The target was a DUF4313 domain-containing protein from Oscillibacter.

Target sequence: MDIKSAPFHSPFGERELTVTVCSYAQNGRLAVSLLCKEDDFWEPYAFLTVNLPREPLQANEAFIKDFDENTGLLDFVLKNQLGTLCPDRGYSGRCAYPKIAFDMEKLREFDPEGVEKYLRKVQQKKRSPKGKER

Starting antibody Fv, numbered sequentially along each chain: VH: QVQLQESGPGLVKPSQTLSLTCSFSGFSLEFVIVGVGWIRQPSGKGLEWLAHISYKDKKYYNPSLKSRLTISKDTSKNQVSLKITSVTAADTAVYFCARIAEGALILLSWGQGTLVTVSS VL: DIQMTQSTSSLSASVGDRVTITCRASQSVDFLLNWYQQKPGKAVKLLIYWMNMLASGVPSRFSGSGSGTDYTLTISSLQQEDFATYFCQQSLSLPLTFGQGTKLEIK

In silico complex, binder last:
Amino acid sequence: MDIKSAPFHSPFGERELTVTVCSYAQNGRLAVSLLCKEDDFWEPYAFLTVNLPREPLQANEAFIKDFDENTGLLDFVLKNQLGTLCPDRGYSGRCAYPKIAFDMEKLREFDPEGVEKYLRKVQQKKRSPKGKER
Amino acid sequence: QVQLQESGPGLVKPSQTLSLTCSFSGFSLEFVIVGVGWIRQPSGKGLEWLAHISYKDKKYYNPSLKSRLTISKDTSKNQVSLKITSVTAADTAVYFCARIAEGALILLSWGQGTLVTVSS
Amino acid sequence: DIQMTQSTSSLSASVGDRVTITCRASQSVDFLLNWYQQKPGKAVKLLIYWMNMLASGVPSRFSGSGSGTDYTLTISSLQQEDFATYFCQQSLSLPLTFGQGTKLEIK
């Protein structure tokens, strides 16, 4: 089974990225990370999201880093229709982080198991505050 | 495929400048932001990240050593160099270079290391 | 700076044992925690990244777990080639910081 991937137009050329989905252990929020294809294997490329616990989010939303080592990743998200840019931003120190409303069905195309696990955690949090099984 | 090799002087006298070179192969510099970093390990001790260099010559230094460190790259030679000025015995260590995943801050591939001793 | 602590510097075990190595961060690293294997005279090897992702070519007997500040590396059935020093490293922020290492020795 081939891993679904999408093009990334980096400053130095085209890259092939795939998306993985998980949740932050501390607050159960959406976490998204990226792997890149290097020859015949996938390596970690970037952790896309940032966890800003004091900033409000819906279950399909996350703040992303799009500067420094993550330059160009906002464009990657938008061009590949992974989500839409929200009008508000999150802040930490002097840095501003775009808020993305992710298309969870689009993310499921890349990582069906990760999205399913995440959505189960979201449903459990709405129904009960007790701890969850792994 | 991916290989990194450190080279250095072996022995350096106190107060001199330590120069290290990382030569690498098996990954492309034409289409990818090349993250190469330096990590050191004093004998019997833990690992300390020193610096790394990314695309467009963006450079990151350990703040505790920043005034003494200079990292640079030569893309035509597939080399990254590190200089440490005003060395002391505390700079005696095995020095590693490593390929770094730029957005993940993960050290993907390491060289075998080169020992540098600072002694009179 | 985020301090990483591996409280056990040396651990003795036998082939076939289950071994657990622990790592604690001075603040939450949000599972941005990696594990490396070091053998004398050899290149350091990435084992686990982002808490529980196996690096390419790493045997399935290696696994990672943890959250927040507390992380573990587990070797389910120790093999002869697993005797090495193991380091954790946080990827949340610069400066990158490592645990002091845990040396796994043959009993």

All structures and mutational effects described here were predicted by computation, not measured.

## Mutant 1: VL 50

Changing W to S at position 50 of VL moved predicted binding neither up nor down. In CDR-L2, tryptophan had covered target S33, L35, P44, A46 and F47, whereas serine only grazed F47. New contacts may have compensated: VH E102 met target E69, and VL D30 hydrogen-bonded to the target Q26 backbone. The starting design remained the baseline.

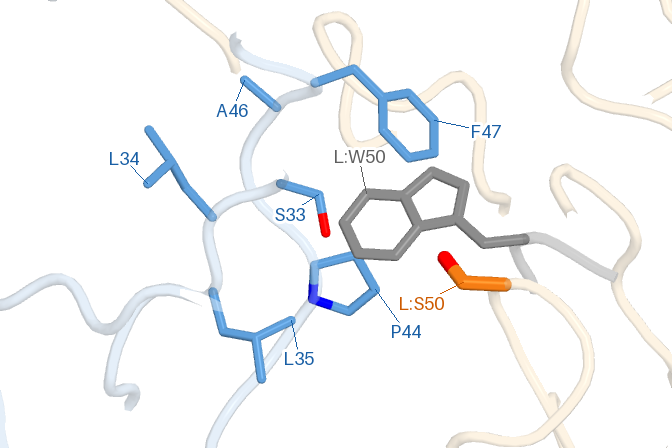
W (gray) to S (orange) at VL position 50, with target residues including L35, P44 and F47 in blue. Each close-up shows one of several predicted models, with close polar atoms joined by dashes; some don't hold up in repeat predictions, and the text doesn't count them.

## Mutant 2: VL 32

Mutating L to E at position 32 of VL seemed to help predicted binding. The CDR-L1 leucine had rested against target F47, which glutamate scarcely reached. That reduced contact did not explain the gain, although a polar residue may have suited a partly exposed site. This mutant became the baseline.

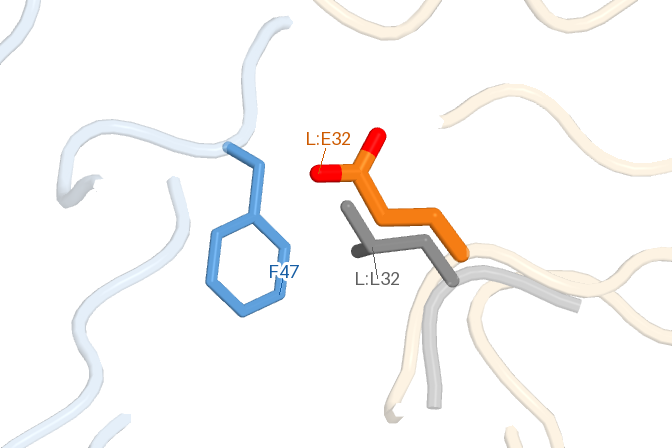
L to E at VL position 32, beside target F47.

## Mutant 3: VL 30

The mutation D to Y at position 30 of VL appeared to hurt modelled binding severely. This CDR-L1 aspartate had lain against target Y24 and hydrogen-bonded to the A25 backbone. The mutant could not be placed reliably on the target, perhaps because a bulky ring could not replace a short hydrogen-bond acceptor.

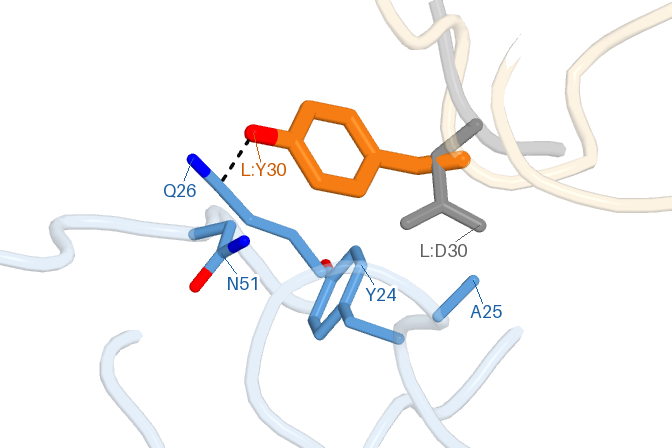
D to Y at VL position 30, near target Y24, A25, Q26 and N51.

## Mutant 4: VH 108

The mutant with L to K at position 108 of VH looked like a large step backward in the prediction. In CDR-H3, lysine gave up leucine's contact with target P44, leaning on E43 and forming a salt bridge with E38. VH R99 also switched its salt bridge from target E43 to E38. The new charge pairs apparently could not repay these losses.

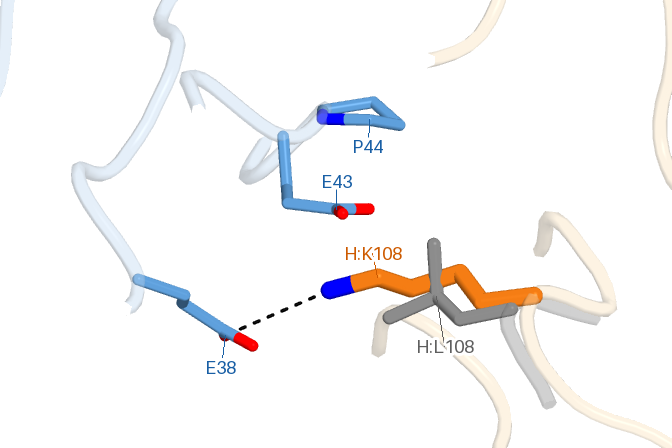
L to K at VH position 108, with target E38, E43 and P44.

## Mutant 5: VL 49

Changing Y to I at position 49 of VL rendered the antibody a weaker predicted binder. The framework tyrosine had spanned target L35 and P44, but isoleucine reached only P44. Although VL M53 picked up the L35 contact, one broad ring probably covered this nonpolar patch better.

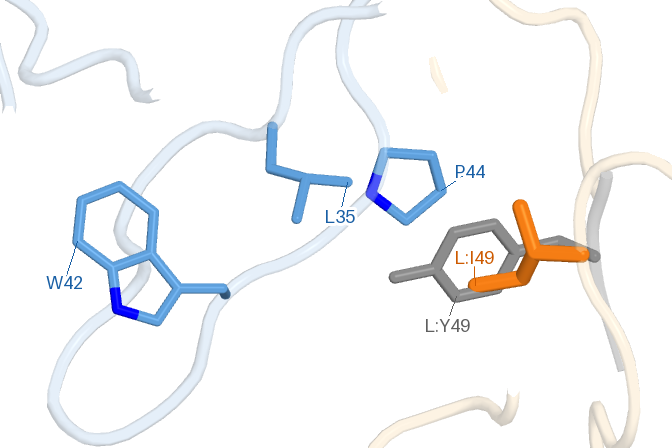
Y to I at VL position 49, with target L35, W42 and P44.

## Mutant 6: VH 101

The mutation A to T at position 101 of VH was computed to be a probable impairment. Both residues in this CDR-H3 position only brushed target P44 and Y45, so the contacts left the decline unexplained. Alanine stayed.

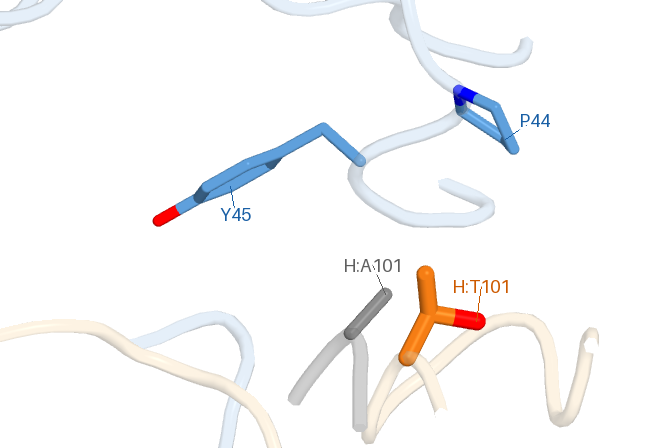
A to T at VH position 101, near target P44 and Y45.

## Mutant 7: VH 108

After the change of L to F at position 108 of VH, predicted binding moved sharply downward. Leucine had sat against target P44, while phenylalanine yielded no dependable complex. Since both are hydrophobic, size and shape probably mattered here.

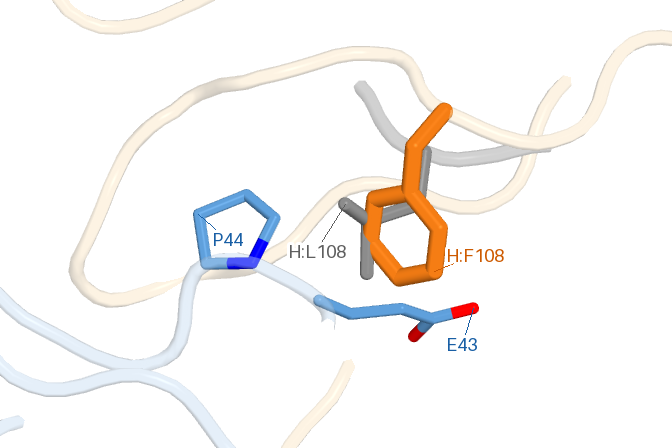
L to F at VH position 108, beside target E43 and P44.

## Mutant 8: VH 30 and VL 30

Combining E to S at position 30 of VH with D to N at position 30 of VL seemed to hurt predicted binding. Either VH residue, in CDR-H1, made only slight contact with target F12. The VL asparagine still met target Y24 but lost the A25 backbone hydrogen bond, and VL F31 parted from target S23. The missing bond was a plausible cause, though neither mutation was tested alone.

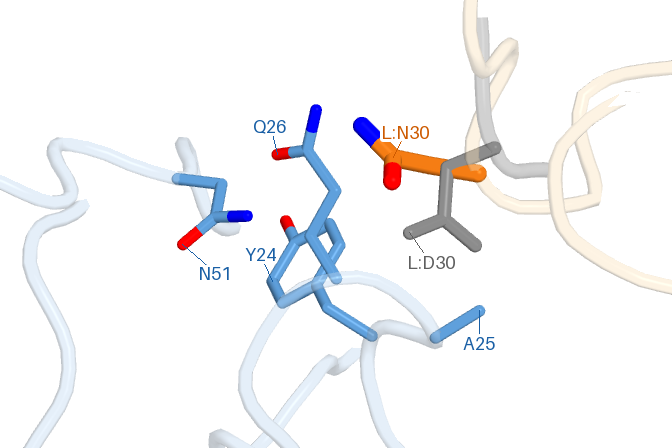
D to N at VL position 30, with target Y24, A25, Q26 and N51.

## Mutant 9: VL 30 and 32

In VL, D to F at position 30 together with E to R at position 32 appeared to damage modelled binding badly. Aspartate had engaged target Y24 and A25, and glutamate had skimmed F47, but the mutant's placement was too uncertain to assign contacts. The added ring, the charge reversal or both could have been responsible.

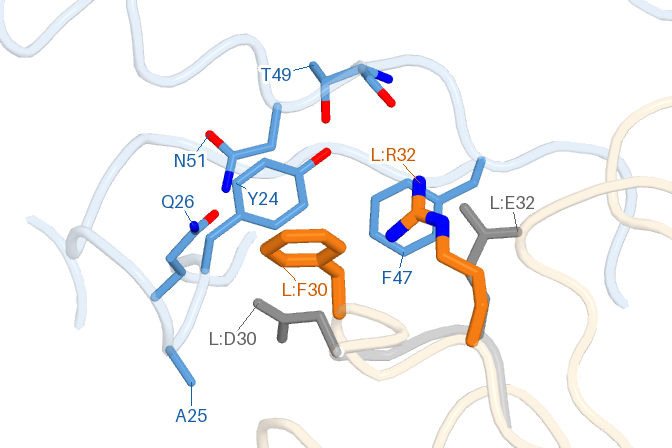
D to F at VL position 30 and E to R at VL position 32, laid onto the baseline pose near target Y24, A25, F47 and N51.

## Mutant 10: VH 108 and VL 30

The mutant carrying L to V at position 108 of VH and D to I at position 30 of VL looked like a major predicted setback. The original residues had contacted target P44 and the Y24–A25 segment, respectively, and no reliable arrangement emerged without them. Both positions had already proved sensitive individually, so either replacement might have contributed.

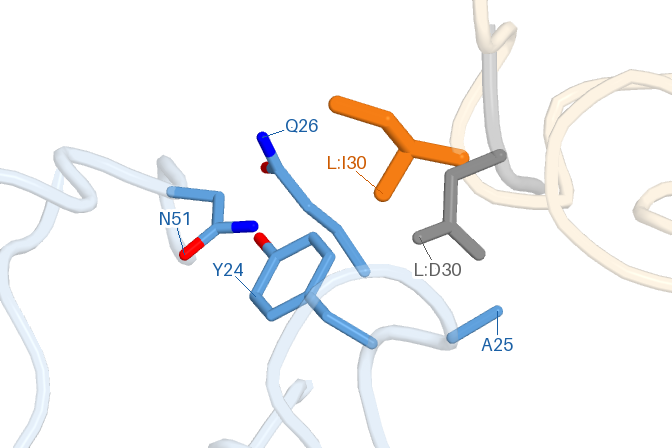
D to I at VL position 30, near target Y24, A25, Q26 and N51.

## Mutant 11: VH 103 and VL 50

Pairing G to V at position 103 of VH with W to I at position 50 of VL made expected binding much weaker. The CDR-H3 glycine had skirted target Y45 to F47, E69 and N70, while tryptophan had covered the strand surface around L35 and P44. The mutant gave no trustworthy complex. Because serine had been tolerated at VL 50, crowding by valine was a reasonable suspicion, but isoleucine could not be cleared.

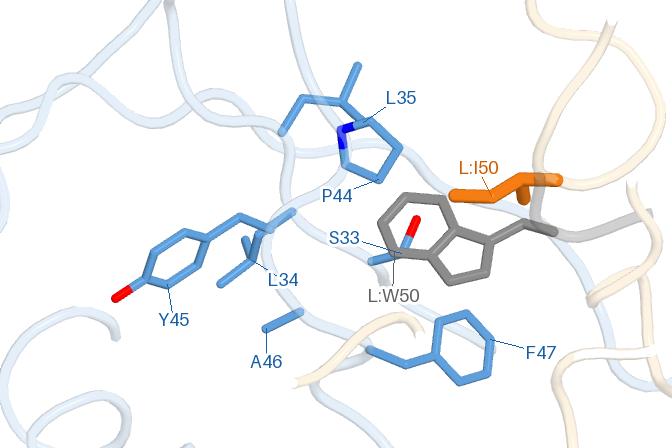
W to I at VL position 50, with target S33 to L35 and P44 to F47.

## Mutant 12: VL 49 and 56

In VL, Y to F at position 49 plus S to N at position 56 was a probable wash in the model. Phenylalanine preserved the contacts with target L35 and P44, and asparagine, like serine, met target F41. Read alongside mutant 5, this suggested that the ring at VL 49 mattered more than its hydroxyl. Mutant 2 remained the baseline.

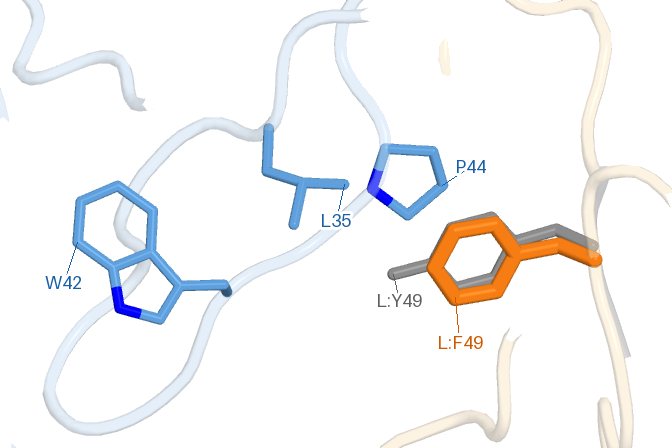
Y to F at VL position 49, with target L35, W42 and P44.

## Mutant 13: VH 33

With I to G at position 33 of VH, predicted binding moved upward. Isoleucine had contacted target F8, S10 and Y45, whereas glycine only grazed R15 and Y45. However, neighbouring VH V32 now settled against target F12 and G13 and made a backbone hydrogen bond to R15. Removing a side chain apparently let CDR-H1 fit more closely. This mutant became the baseline.

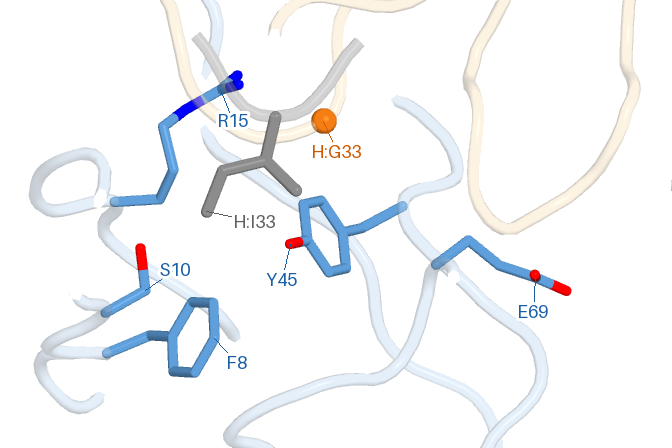
I to G at VH position 33, among target F8, S10, R15 and Y45.

## Mutant 14: VH 30 and VL 31

Together, E to S at position 30 of VH and F to N at position 31 of VL seemed to help predicted binding greatly. VH 30 remained in marginal contact with target F12. The VL phenylalanine had lain across target C22, S23, Y24 and F47; asparagine kept Y24 and F47 and hydrogen-bonded to the S23 and A25 backbone. VL D30 also gained a hydrogen bond to target N51, and VL E32 closed against target F47. This polar network offered a likely explanation, although neither mutation was isolated. Both entered the baseline.

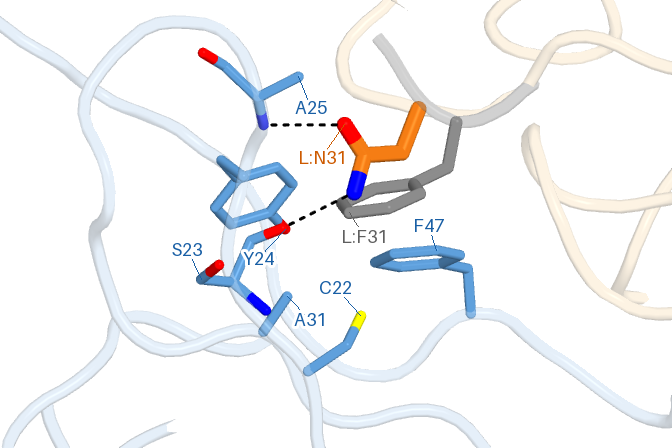
F to N at VL position 31, with target C22 to A25 and F47.

## Mutant 15: VH 108 and VL 32

The combination of L to W at position 108 of VH and E to I at position 32 of VL appeared to weaken computed binding greatly. Tryptophan met target F41 and E43 instead of P44. VH R99 gained a salt bridge with target E38 but approached the like-charged R15. Isoleucine retained contact with target F47, while VL N31 lost it. Either disturbance could have been costly, and neither mutation was kept.

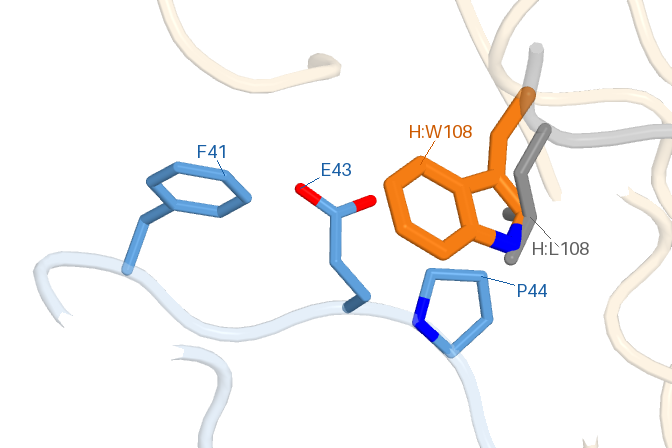
L to W at VH position 108, with target F41, E43 and P44.

## Mutant 16: VH 32 and 102

The VH mutant with V to P at position 32 and E to I at position 102 looked like a wash in the prediction. Proline preserved valine's contacts and backbone hydrogen bond, and isoleucine met target E69 more fully than glutamate had. New interactions linked VH K56 to the target D68 backbone, VH Y60 to target E69, and VL E32 to target K65. The contacts did not reveal why these brought no benefit, and the baseline stood.

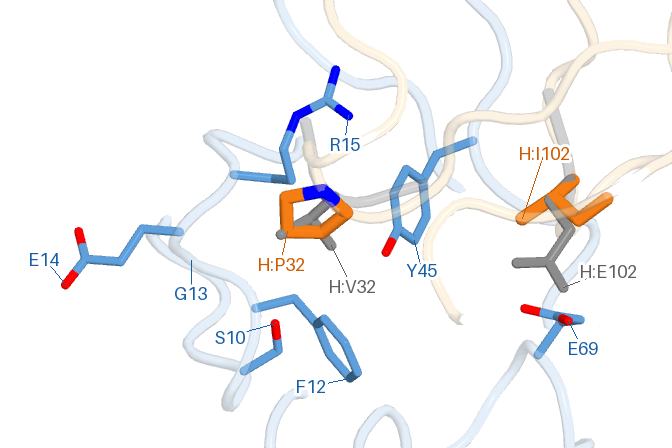
V to P at VH position 32 and E to I at VH position 102, near target F12, G13, R15 and E69.

## What the predictions favored

The best design was mutant 14, predicted to bind far better than the start. In VH it carried E to S at position 30 and I to G at position 33; in VL, F to N at position 31 and L to E at position 32.

Final sequence: VH: QVQLQESGPGLVKPSQTLSLTCSFSGFSLSFVGVGVGWIRQPSGKGLEWLAHISYKDKKYYNPSLKSRLTISKDTSKNQVSLKITSVTAADTAVYFCARIAEGALILLSWGQGTLVTVSS VL: DIQMTQSTSSLSASVGDRVTITCRASQSVDNELNWYQQKPGKAVKLLIYWMNMLASGVPSRFSGSGSGTDYTLTISSLQQEDFATYFCQQSLSLPLTFGQGTKLEIK

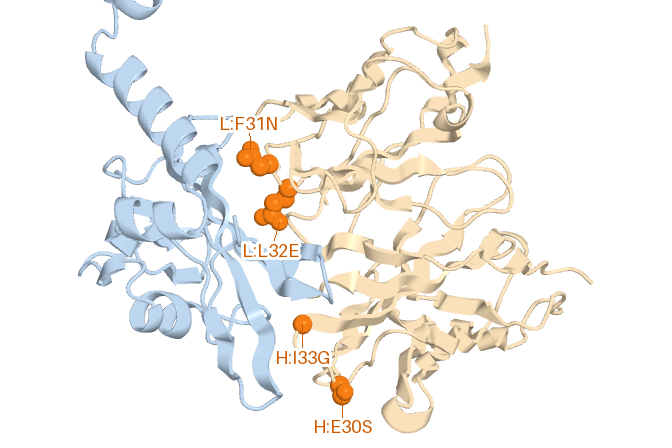
The final complex, with the target pale blue, the binder pale orange and side chains differing from the start as orange spheres.

The predictions favored well-fitted nonpolar cover around target P44 and L35: leucine at VH 108, accompanied by VH I106, and an aromatic ring at VL 49. VL W50 covered the same surface, though serine was tolerated in the starting design. Nearby, VH R99 paired with target E43, and VH A104 made a backbone hydrogen bond with target Y45.

Around target S23 to A25, F47 and N51, the preference was for a polar CDR-L1 bearing VL D30, N31 and E32. Near target F12 to R15, it was for glycine at VH 33, which apparently let VH 32 engage.

The changes to avoid, according to the predictions, were charged or aromatic residues at VH 108, isoleucine at VL 49, threonine at VH 101, and replacement of VL D30, especially by a bulky residue. VH G103 also seemed best left alone, though that evidence came only from a double mutant.